Client: How does an antibody bind a surface that puts charges of both signs, exposed backbone and greasy patches side by side? The target is a bacterial AtuA-like ferredoxin-fold domain-containing protein.

Target sequence: MEKIYLREIAHGRSGDKGNISNICVYARDERDYEFIKEFLTVEKVKQHFKDMVKGDITRYEVESLKGFNFVLKDALGGGATTSLRLDSLGKSMGSAMMRIEIDKEDYMNYRKGIKNEK

Starting antibody Fv: VH: EVQLVESGGGLVQPGGSLRLSCAASGFRLVLENMNWVRQAPGKGLEWVGEIGNLLNGGTTHYAESVKGRFTISRDDSKNSLYLQMNSLKTEDTAVYYCARDKEWDDVDDDDDEDDDPWGQGTTVTVSS VL: DIVMTQTPLSLSVTPGQPASISCKSSQSLLSQTGSSQLNWVLQKPGQSPQRLIYEASFRVSGVPDRFSGSGSGTDFTLKISRVEAEDVGVYYCMQEYNGLTFGQGTKLEIK

The two are predicted to dock like this:
């Protein structure tokens, strides 16, 4: 089964301000916004991070930027253990998010669908 | 490549108003948390306020010393940040800088940002 | 408000010798991902401020490796392993946990 990574169709950013962590994801190509909206659910993100995320994630949609913000308030368990797990997954939660796998056939079918409409 | 340029400073009497501008180039200002910071003559750096990135709702927060008198806004079409200063006091005399937070990690960048700019600042003098 | 306290406020150093500046915050600056949200900023004479260190210990691109930051939570240190003439200026610690607040500054001079 052939896969592509989320980073191939989206930009990612992440950062903290105190007890709030944000993972921002926005489409490289605006035509992929609806694909990402359908694919990248809170449940998908929770499943990807498994034990690291222990609280709620809220997804905000910002259509003007063709993007999403996943907000994690008091959700990570905190401290040195969380920092060590993030280091093992990459530099940031954004980097870890961008490694989410997409079924290549699903994505190609999506692109074919929007091409046929025009 | 990444630049911030402040403008709009000048001489104003106590009780007056002034609007400062900060033009950004090399990055999209609406995607950043942006700050105004000031420095009174011969003094240290003092935070004035912030405006959050658009993905977080773009909310503003202010230092207690300016709350209710100063307003931060931005214009995405001009990639610019603004500081509206009302009811100015002599204590507001300072060089004003805009600056962005370094709290974000951009996944496409394999290293830290090459540059972390502060502008040249713009001078506000509040005097009778 | 988070209060940042720097020591010393003034430092006179022979070229080639080390320097050390301490910064203490009134509360922990540790974020939920374990990042200490503390920066070091240098303002050289007649220039705008420039960030040297972020997240307590990471150098901004282009900053010489003789600059190093350490510490976590409330206690932070900036060290310069060998001071050079170009290092003169005022050094500020700056927190980004909630708003921005600065220490009083440490003026570094060459003796």
């Amino acid at each position: 089964m052939e896969k592509i990574y989320l980073r191939e169709i989206a930009h990612g950013r992440s950062g903290d301000k105190g007890n709030i962590s944000n993972i921002c994801v926005y489409a490289r190509d605006e035509r992929d916004y609806e694909f990402i909206k359908e694919f990248l659910t809170v449940e998908k993100v929770k499943q990807h991070f498994k034990d690291m995320v222990k609280g709620d994630i809220t997804r905000y949609e910002v259509e003007s930027l063709k993007g999403f913000n996943f907000v994690l308030k008091d959700a990570l368990g905190g401290g040195a253990t969380t920092s060590l797990r993030l280091d093992s997954l990459g530099k940031s939660m954004g980097s870890a998010m961008m490694r989410i796998e997409i079924d290549k056939e699903d994505y190609m079918n999506y692109r074919k669908g929007i091409k046929n409409e025009k | 490549e990444v630049q911030l340029v402040e403008s709009g400073g000048g001489l104003v009497q106590p009780g007056g108003s002034l609007r400062l501008s900060c033009a950004a180039s090399g990055f999209r200002l609406v995607l950043e948390n942006m700050n105004w910071v000031r420095q009174a003559p011969g003094k240290g750096l003092e935070w004035v306020g912030e405006i959050g990135n658009l993905l977080n709702g773009g909310t503003t927060h202010y230092a207690e010393s300016v709350k209710g008198r100063f307003t931060i806004s931005r214009d995405d079409s001009k990639n610019s940040l603004y500081l509206q200063m009302n009811s100015l006091k002599t204590e507001d005399t300072a060089v004003y800088y805009c600056a962005r937070d370094k709290e974000w990690d951009d996944v496409d960048d394999d290293d830290d940002e090459d540059d972390d700019p502060w502008g040249q600042g713009t001078t506000v003098t509040v005097s009778s | 408000d988070i209060v940042m306290t720097q020591t010393p406020l003034s430092l006179s150093v022979t070229p080639g010798q080390p320097a050390s500046i301490s910064c203490k915050s009134s509360q922990s600056l540790l974020s939920q991902t374990g990042s200490s949200q503390l920066n070091w900023v240098l303002q050289k004479p007649g220039q705008s401020p420039q960030r040297l260190i972020y997240e307590a210990s990471f150098r901004v691109s282009g900053v010489p490796d003789r600059f190093s930051g350490s510490g976590s939570g409330t206690d932070f240190t900036l060290k310069i392993s060998r001071v050079e003439a170009e290092d003169v200026g005022v050094y500020y610690c700056m927190q980004e946990y909630n708003g921005l607040t600065f220490g009083q500054g440490t003026k570094l001079e060459i003796k």

Consultant: It has to replace the water around the polar groups while covering the nonpolar ones. All structures and binding effects here are computed predictions, not experimental results. Numbering is sequential along each chain; antibody residues carry VH or VL, and unprefixed residues are the target's. Each trial is compared with the working design, the best so far.

Client: What does S to R at position 35 of VL do?

Consultant: It is predicted to improve binding and enters the working design. VL S35 has no stable contact, whereas arginine just reaches D16. A positive charge near that carboxylate may help, though so faint a contact explains little.

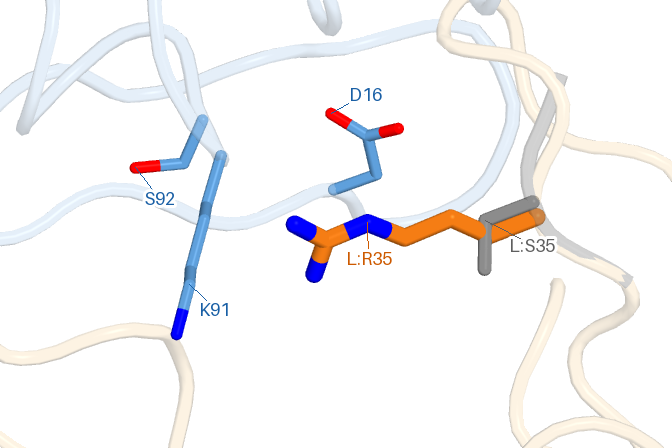
S to R at VL position 35 near D16, K91 and S92, with the old side chain gray, the new one orange and target residues blue. Dashes in these pictures mark polar contacts in a single prediction; some don't hold up in repeat predictions, and the text doesn't count them.

Client: What about V to Y at VH position 107, with Y to K at VL position 97?

Consultant: The pair is predicted to impair binding greatly and is dropped. VH V107 nestles among G12, G94, S95 and M98, making a backbone hydrogen bond with G12. Tyrosine loses that bond and the G94 contact, perhaps through bulk. VL K97 also loses a backbone bond, with G18, so either edit could be responsible.

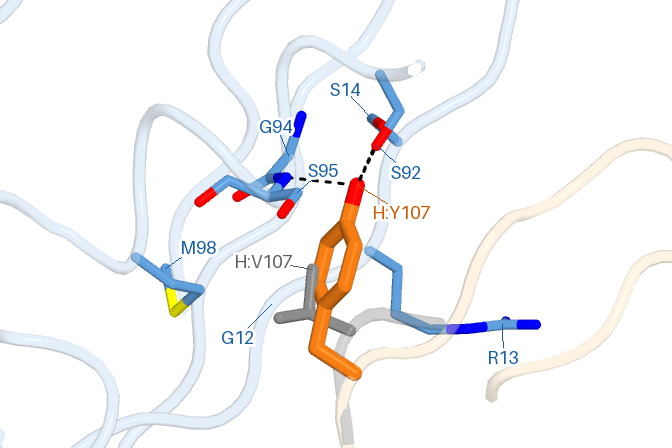
V to Y at VH position 107, beside G12, G94, S95 and M98.

Client: And L to F at VH position 54, with Y to S at VL position 97?

Consultant: These are predicted to impair binding severely, so neither stays. VH L54 lies against V62 and L65, while phenylalanine keeps only V62. VL S97 gives up the backbone bond with G18 and merely grazes that loop. Both patches lose contact, and the effects cannot be separated.

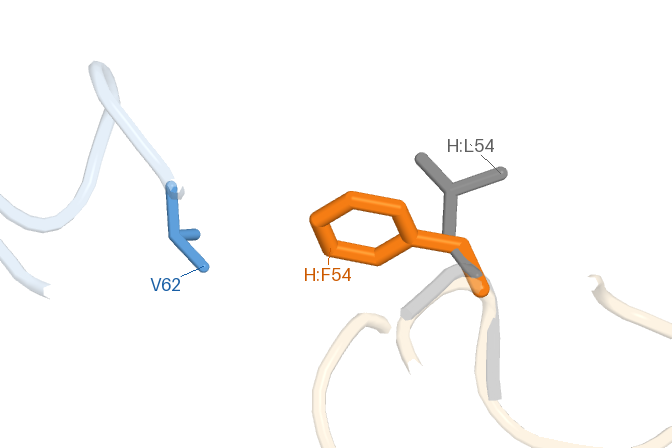
L to F at VH position 54 near V62, with the old binder laid onto the new pose.

Client: What happens with L to M at position 31 and N to G at position 56, both in VH?

Consultant: Predicted binding is about the same, and the working design stands. Like leucine, VH M31 bonds to R13 through its backbone and touches Y26; it also reaches L65. Glycine removes the hydrogen bond from VH N56 to N69. That bond may matter little, or gains such as a salt bridge between VH D106 and R13 may offset it.

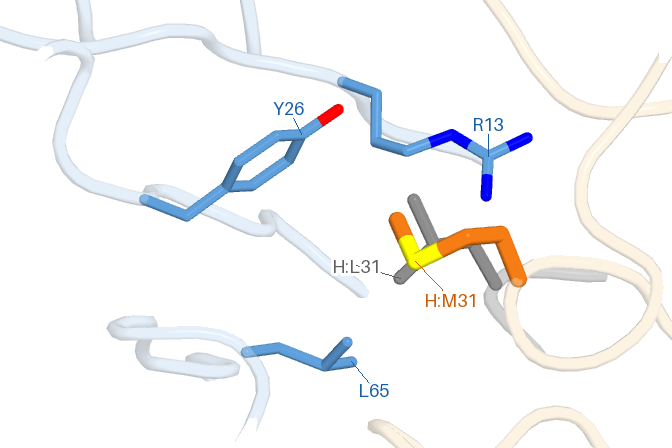
L to M at VH position 31, with R13, Y26 and L65.

Client: How about N to T at VH position 56, with Y to H at VL position 97?

Consultant: Together they are predicted to improve binding, and both are kept. VH T56 trades the N69 hydrogen bond for contact with N22. VL H97 preserves tyrosine's backbone bond and contact with G18 using a smaller ring. Elsewhere, VH D106 pairs with R13 and VL R35 bonds to the K91 backbone, although VH L54 and VH L55 leave V62. The benefit may come from this wider resettling.

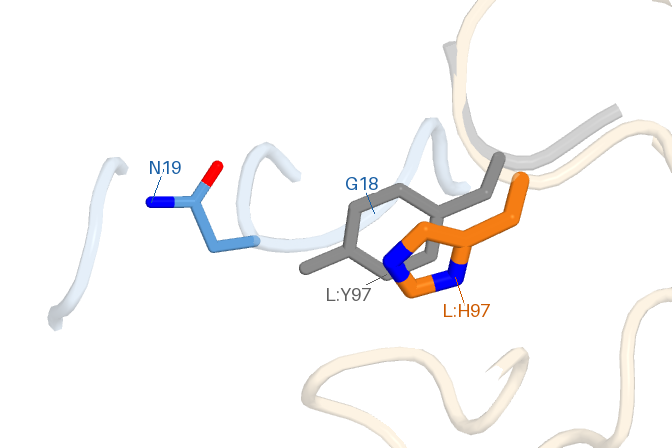
Y to H at VL position 97, beside G18 and N19.

Client: And in VH, D to E at position 101 with D to Y at position 105?

Consultant: This trial is predicted to improve binding, so both edits carry forward. VH E101 retains the salt bridge with K17, possibly at a more comfortable reach. VH Y105 keeps the backbone bond with S14 but loses aspartate's hydrogen bond to S92. VL Q32 gains a bond to the D74 backbone, yet the contacts do not clearly explain the gain.

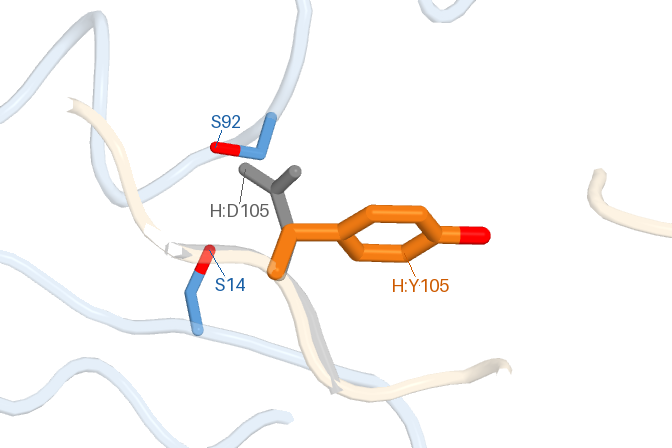
D to Y at VH position 105, with S14 and S92.

Client: In VL, what about Q to L at position 32 and R to K at position 35?

Consultant: They leave predicted binding essentially unchanged and are not adopted. VL Q32 hydrogen-bonds to S21 and the backbones of G18, N19, L72, D74 and A75. Leucine instead rests against I20, S21, L72 and L76, so nonpolar contact may compensate for the lost network. VL K35 exchanges the K91 bond for contact with G90.

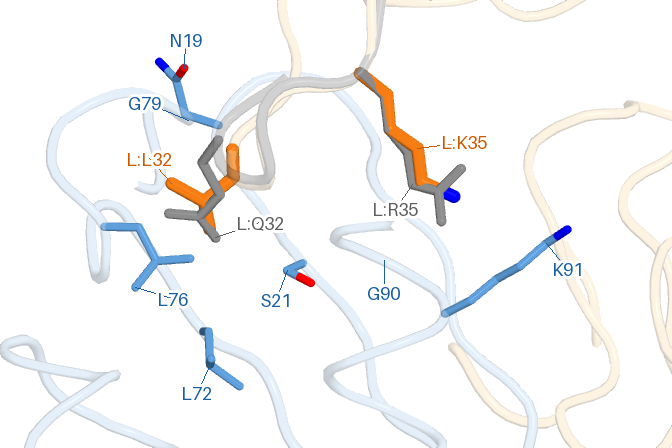
Q to L at VL position 32 and R to K at VL position 35, with N19, S21, L72, L76, G90 and K91.

Client: What follows from L to M at VH position 55, with Q to K at VL position 37?

Consultant: The combination is predicted to impair binding and is set aside. VH M55 keeps leucine's contacts with C24, Y26 and L65 and extends to V62, G67, F68 and N69. VL K37 bonds to the D16 backbone as glutamine does. However, nearby VL S31, VL T33 and VL R35 each lose a contact, which may outweigh methionine's additions.

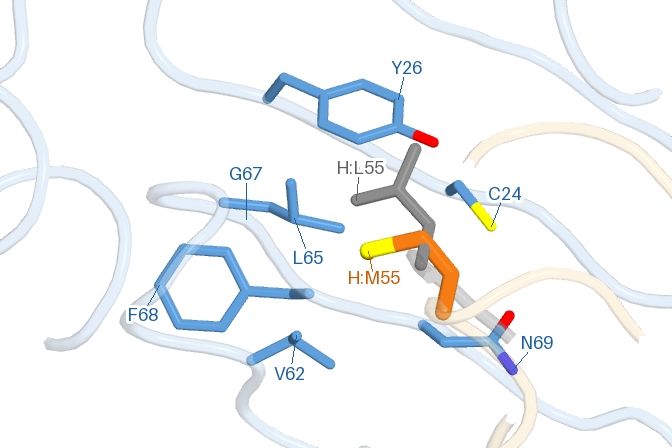
L to M at VH position 55, among C24, Y26, V62, L65 and N69.

Client: And E to D at position 32 with D to Y at position 114, both in VH?

Consultant: They are predicted to impair binding, so the working design holds. The shorter VH D32 still forms a salt bridge with R13, and neither residue at VH position 114 steadily touches the target. VL T33 loses its backbone bond to D16, but the cause remains unclear.

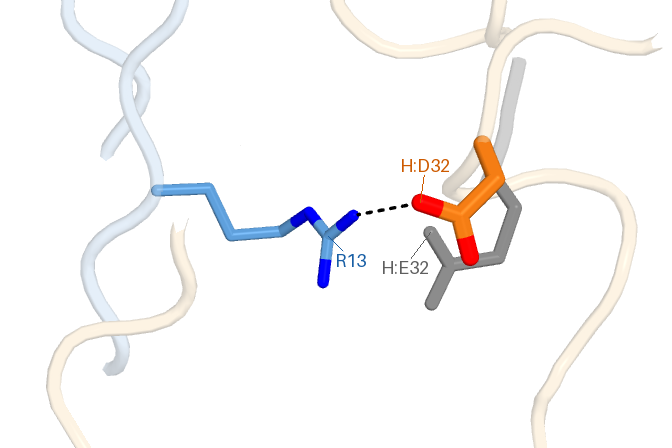
E to D at VH position 32, beside R13.

Client: What of D to Y at VH position 112, with H to S at VL position 97?

Consultant: Little change in binding is predicted, and neither is kept. Either residue at VH position 112 only brushes K91. VL S97 again loses the G18 backbone bond, suggesting that it is dispensable here. That casts suspicion on VH F54 in the earlier serine trial, although the backgrounds differ.

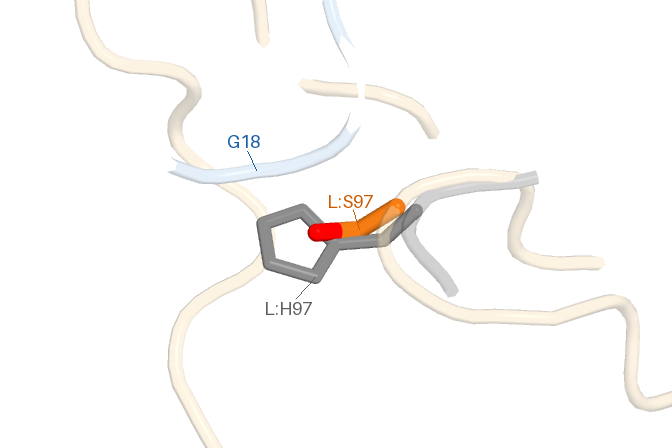
H to S at VL position 97, beside G18.

Client: How do L to D at position 31 and D to E at position 112 fare in VH?

Consultant: They are predicted to impair binding sharply and are discarded. VH D31 keeps the backbone bond to R13 but loses leucine's snug contact with R13 and Y26, and the salt bridge from VH D106 to R13 disappears. VH E112 loses only a marginal touch on K91. Since methionine appears tolerated, VH position 31 probably needs a nonpolar side chain.

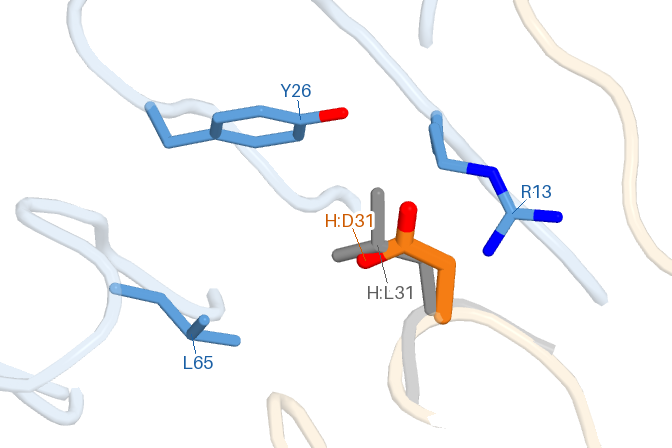
L to D at VH position 31, with R13, Y26 and L65.

Client: Suppose L to M at VH position 55 comes with Y to L at VH position 105?

Consultant: That pairing is predicted to impair binding and is left out. VH M55 again spreads toward G67 and F68, this time leaving Y26. VH L105 retains the S14 backbone bond and adds contact with S92, while VL T33 and VL R35 each lose a hydrogen bond. Both trials with VH M55 fare worse despite its wider reach, though neither isolates it.

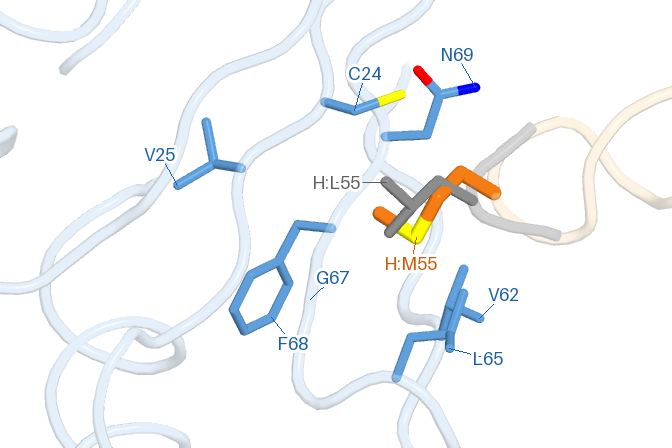
L to M at VH position 55, among C24, V62, L65, G67 and F68.

Client: What about E to Q at VH position 101, with T to Y at VL position 33?

Consultant: These edits are predicted to impair binding greatly, and neither survives. Neutral VH Q101 loses the K17 salt bridge. VL Y33 reaches S21, L76, L89 and G90 but gives up threonine's side-chain bond to D16. Its neighbor VL Q32 loses bonds to G18 and S21, so crowding may add to the cost of the missing charge.

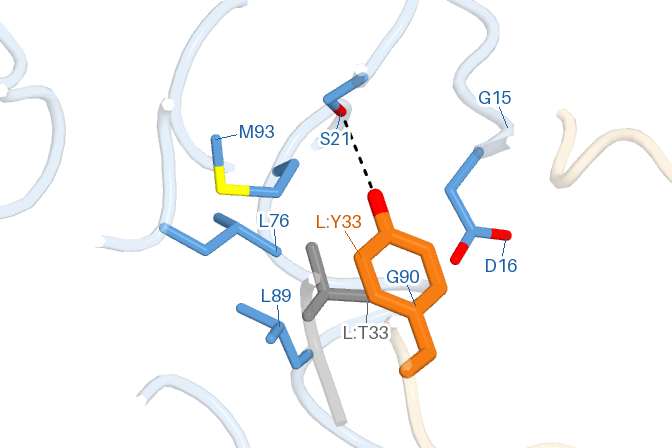
T to Y at VL position 33, with D16, S21, L76, L89 and M93.

Client: And W to D at VH position 104, with T to K at VL position 33?

Consultant: This trial is predicted to impair binding heavily, leaving the working design unchanged. VH W104 covers R13, S14, G15, N22 and C24. Aspartate bonds to S14 but abandons most of that surface, and VH Y105 and VH V107 lose their backbone bonds, suggesting that tryptophan braces the loop. VL K33 replaces threonine's hydrogen bonds to D16 with a salt bridge and may share the blame.

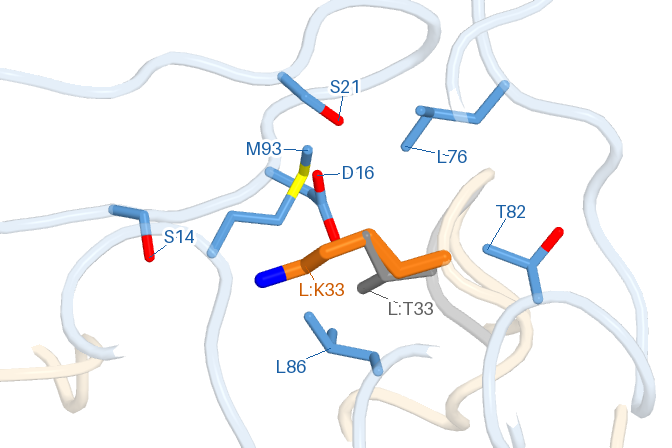
T to K at VL position 33, with D16, L86 and M93.

Client: Which design ranks highest overall?

Consultant: The one carrying VH T56, VH E101, VH Y105, VL R35 and VL H97. It is predicted to bind far better than the start, with a confidently modelled interface.

Final sequence: VH: EVQLVESGGGLVQPGGSLRLSCAASGFRLVLENMNWVRQAPGKGLEWVGEIGNLLTGGTTHYAESVKGRFTISRDDSKNSLYLQMNSLKTEDTAVYYCAREKEWYDVDDDDDEDDDPWGQGTTVTVSS VL: DIVMTQTPLSLSVTPGQPASISCKSSQSLLSQTGRSQLNWVLQKPGQSPQRLIYEASFRVSGVPDRFSGSGSGTDFTLKISRVEAEDVGVYYCMQEHNGLTFGQGTKLEIK

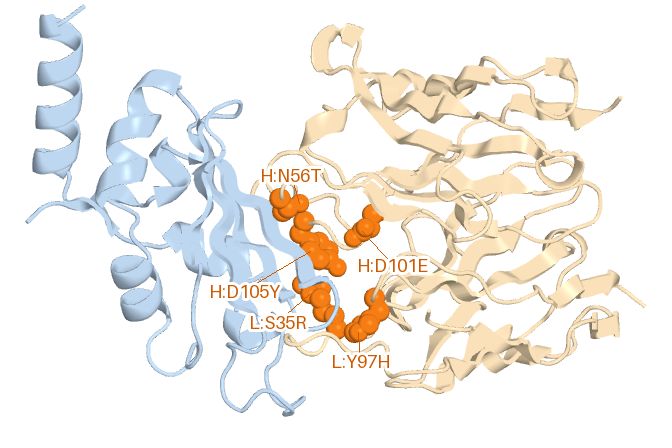
The final complex, with the target pale blue, the binder pale orange and side chains that differ from the start as orange spheres.

Client: So what does this target want from a binder?

Consultant: Most edits come in pairs, so individual roles are inferred. The predictions favor a large aromatic at VH position 104 and a compact hydrophobe at VH position 107, in a loop that pairs with the G12 and S14 backbone. They favor leucines at VH positions 31, 54 and 55 for the patch around Y26 and L65. Acids meet the basic residues: VH E32 and VH D106 at R13, VH E50 and VH E101 at K17, and VH D108 at R28. Around D16 they favor small, polar VL T33 and neutral VL Q37, with VL R35 reaching toward K91.

They disfavor bulk at VH position 107 or VL position 33, acids at VH positions 31 and 104, and loss of the charge at VH position 101. Extra contacts tend not to pay when established hydrogen bonds are lost alongside them.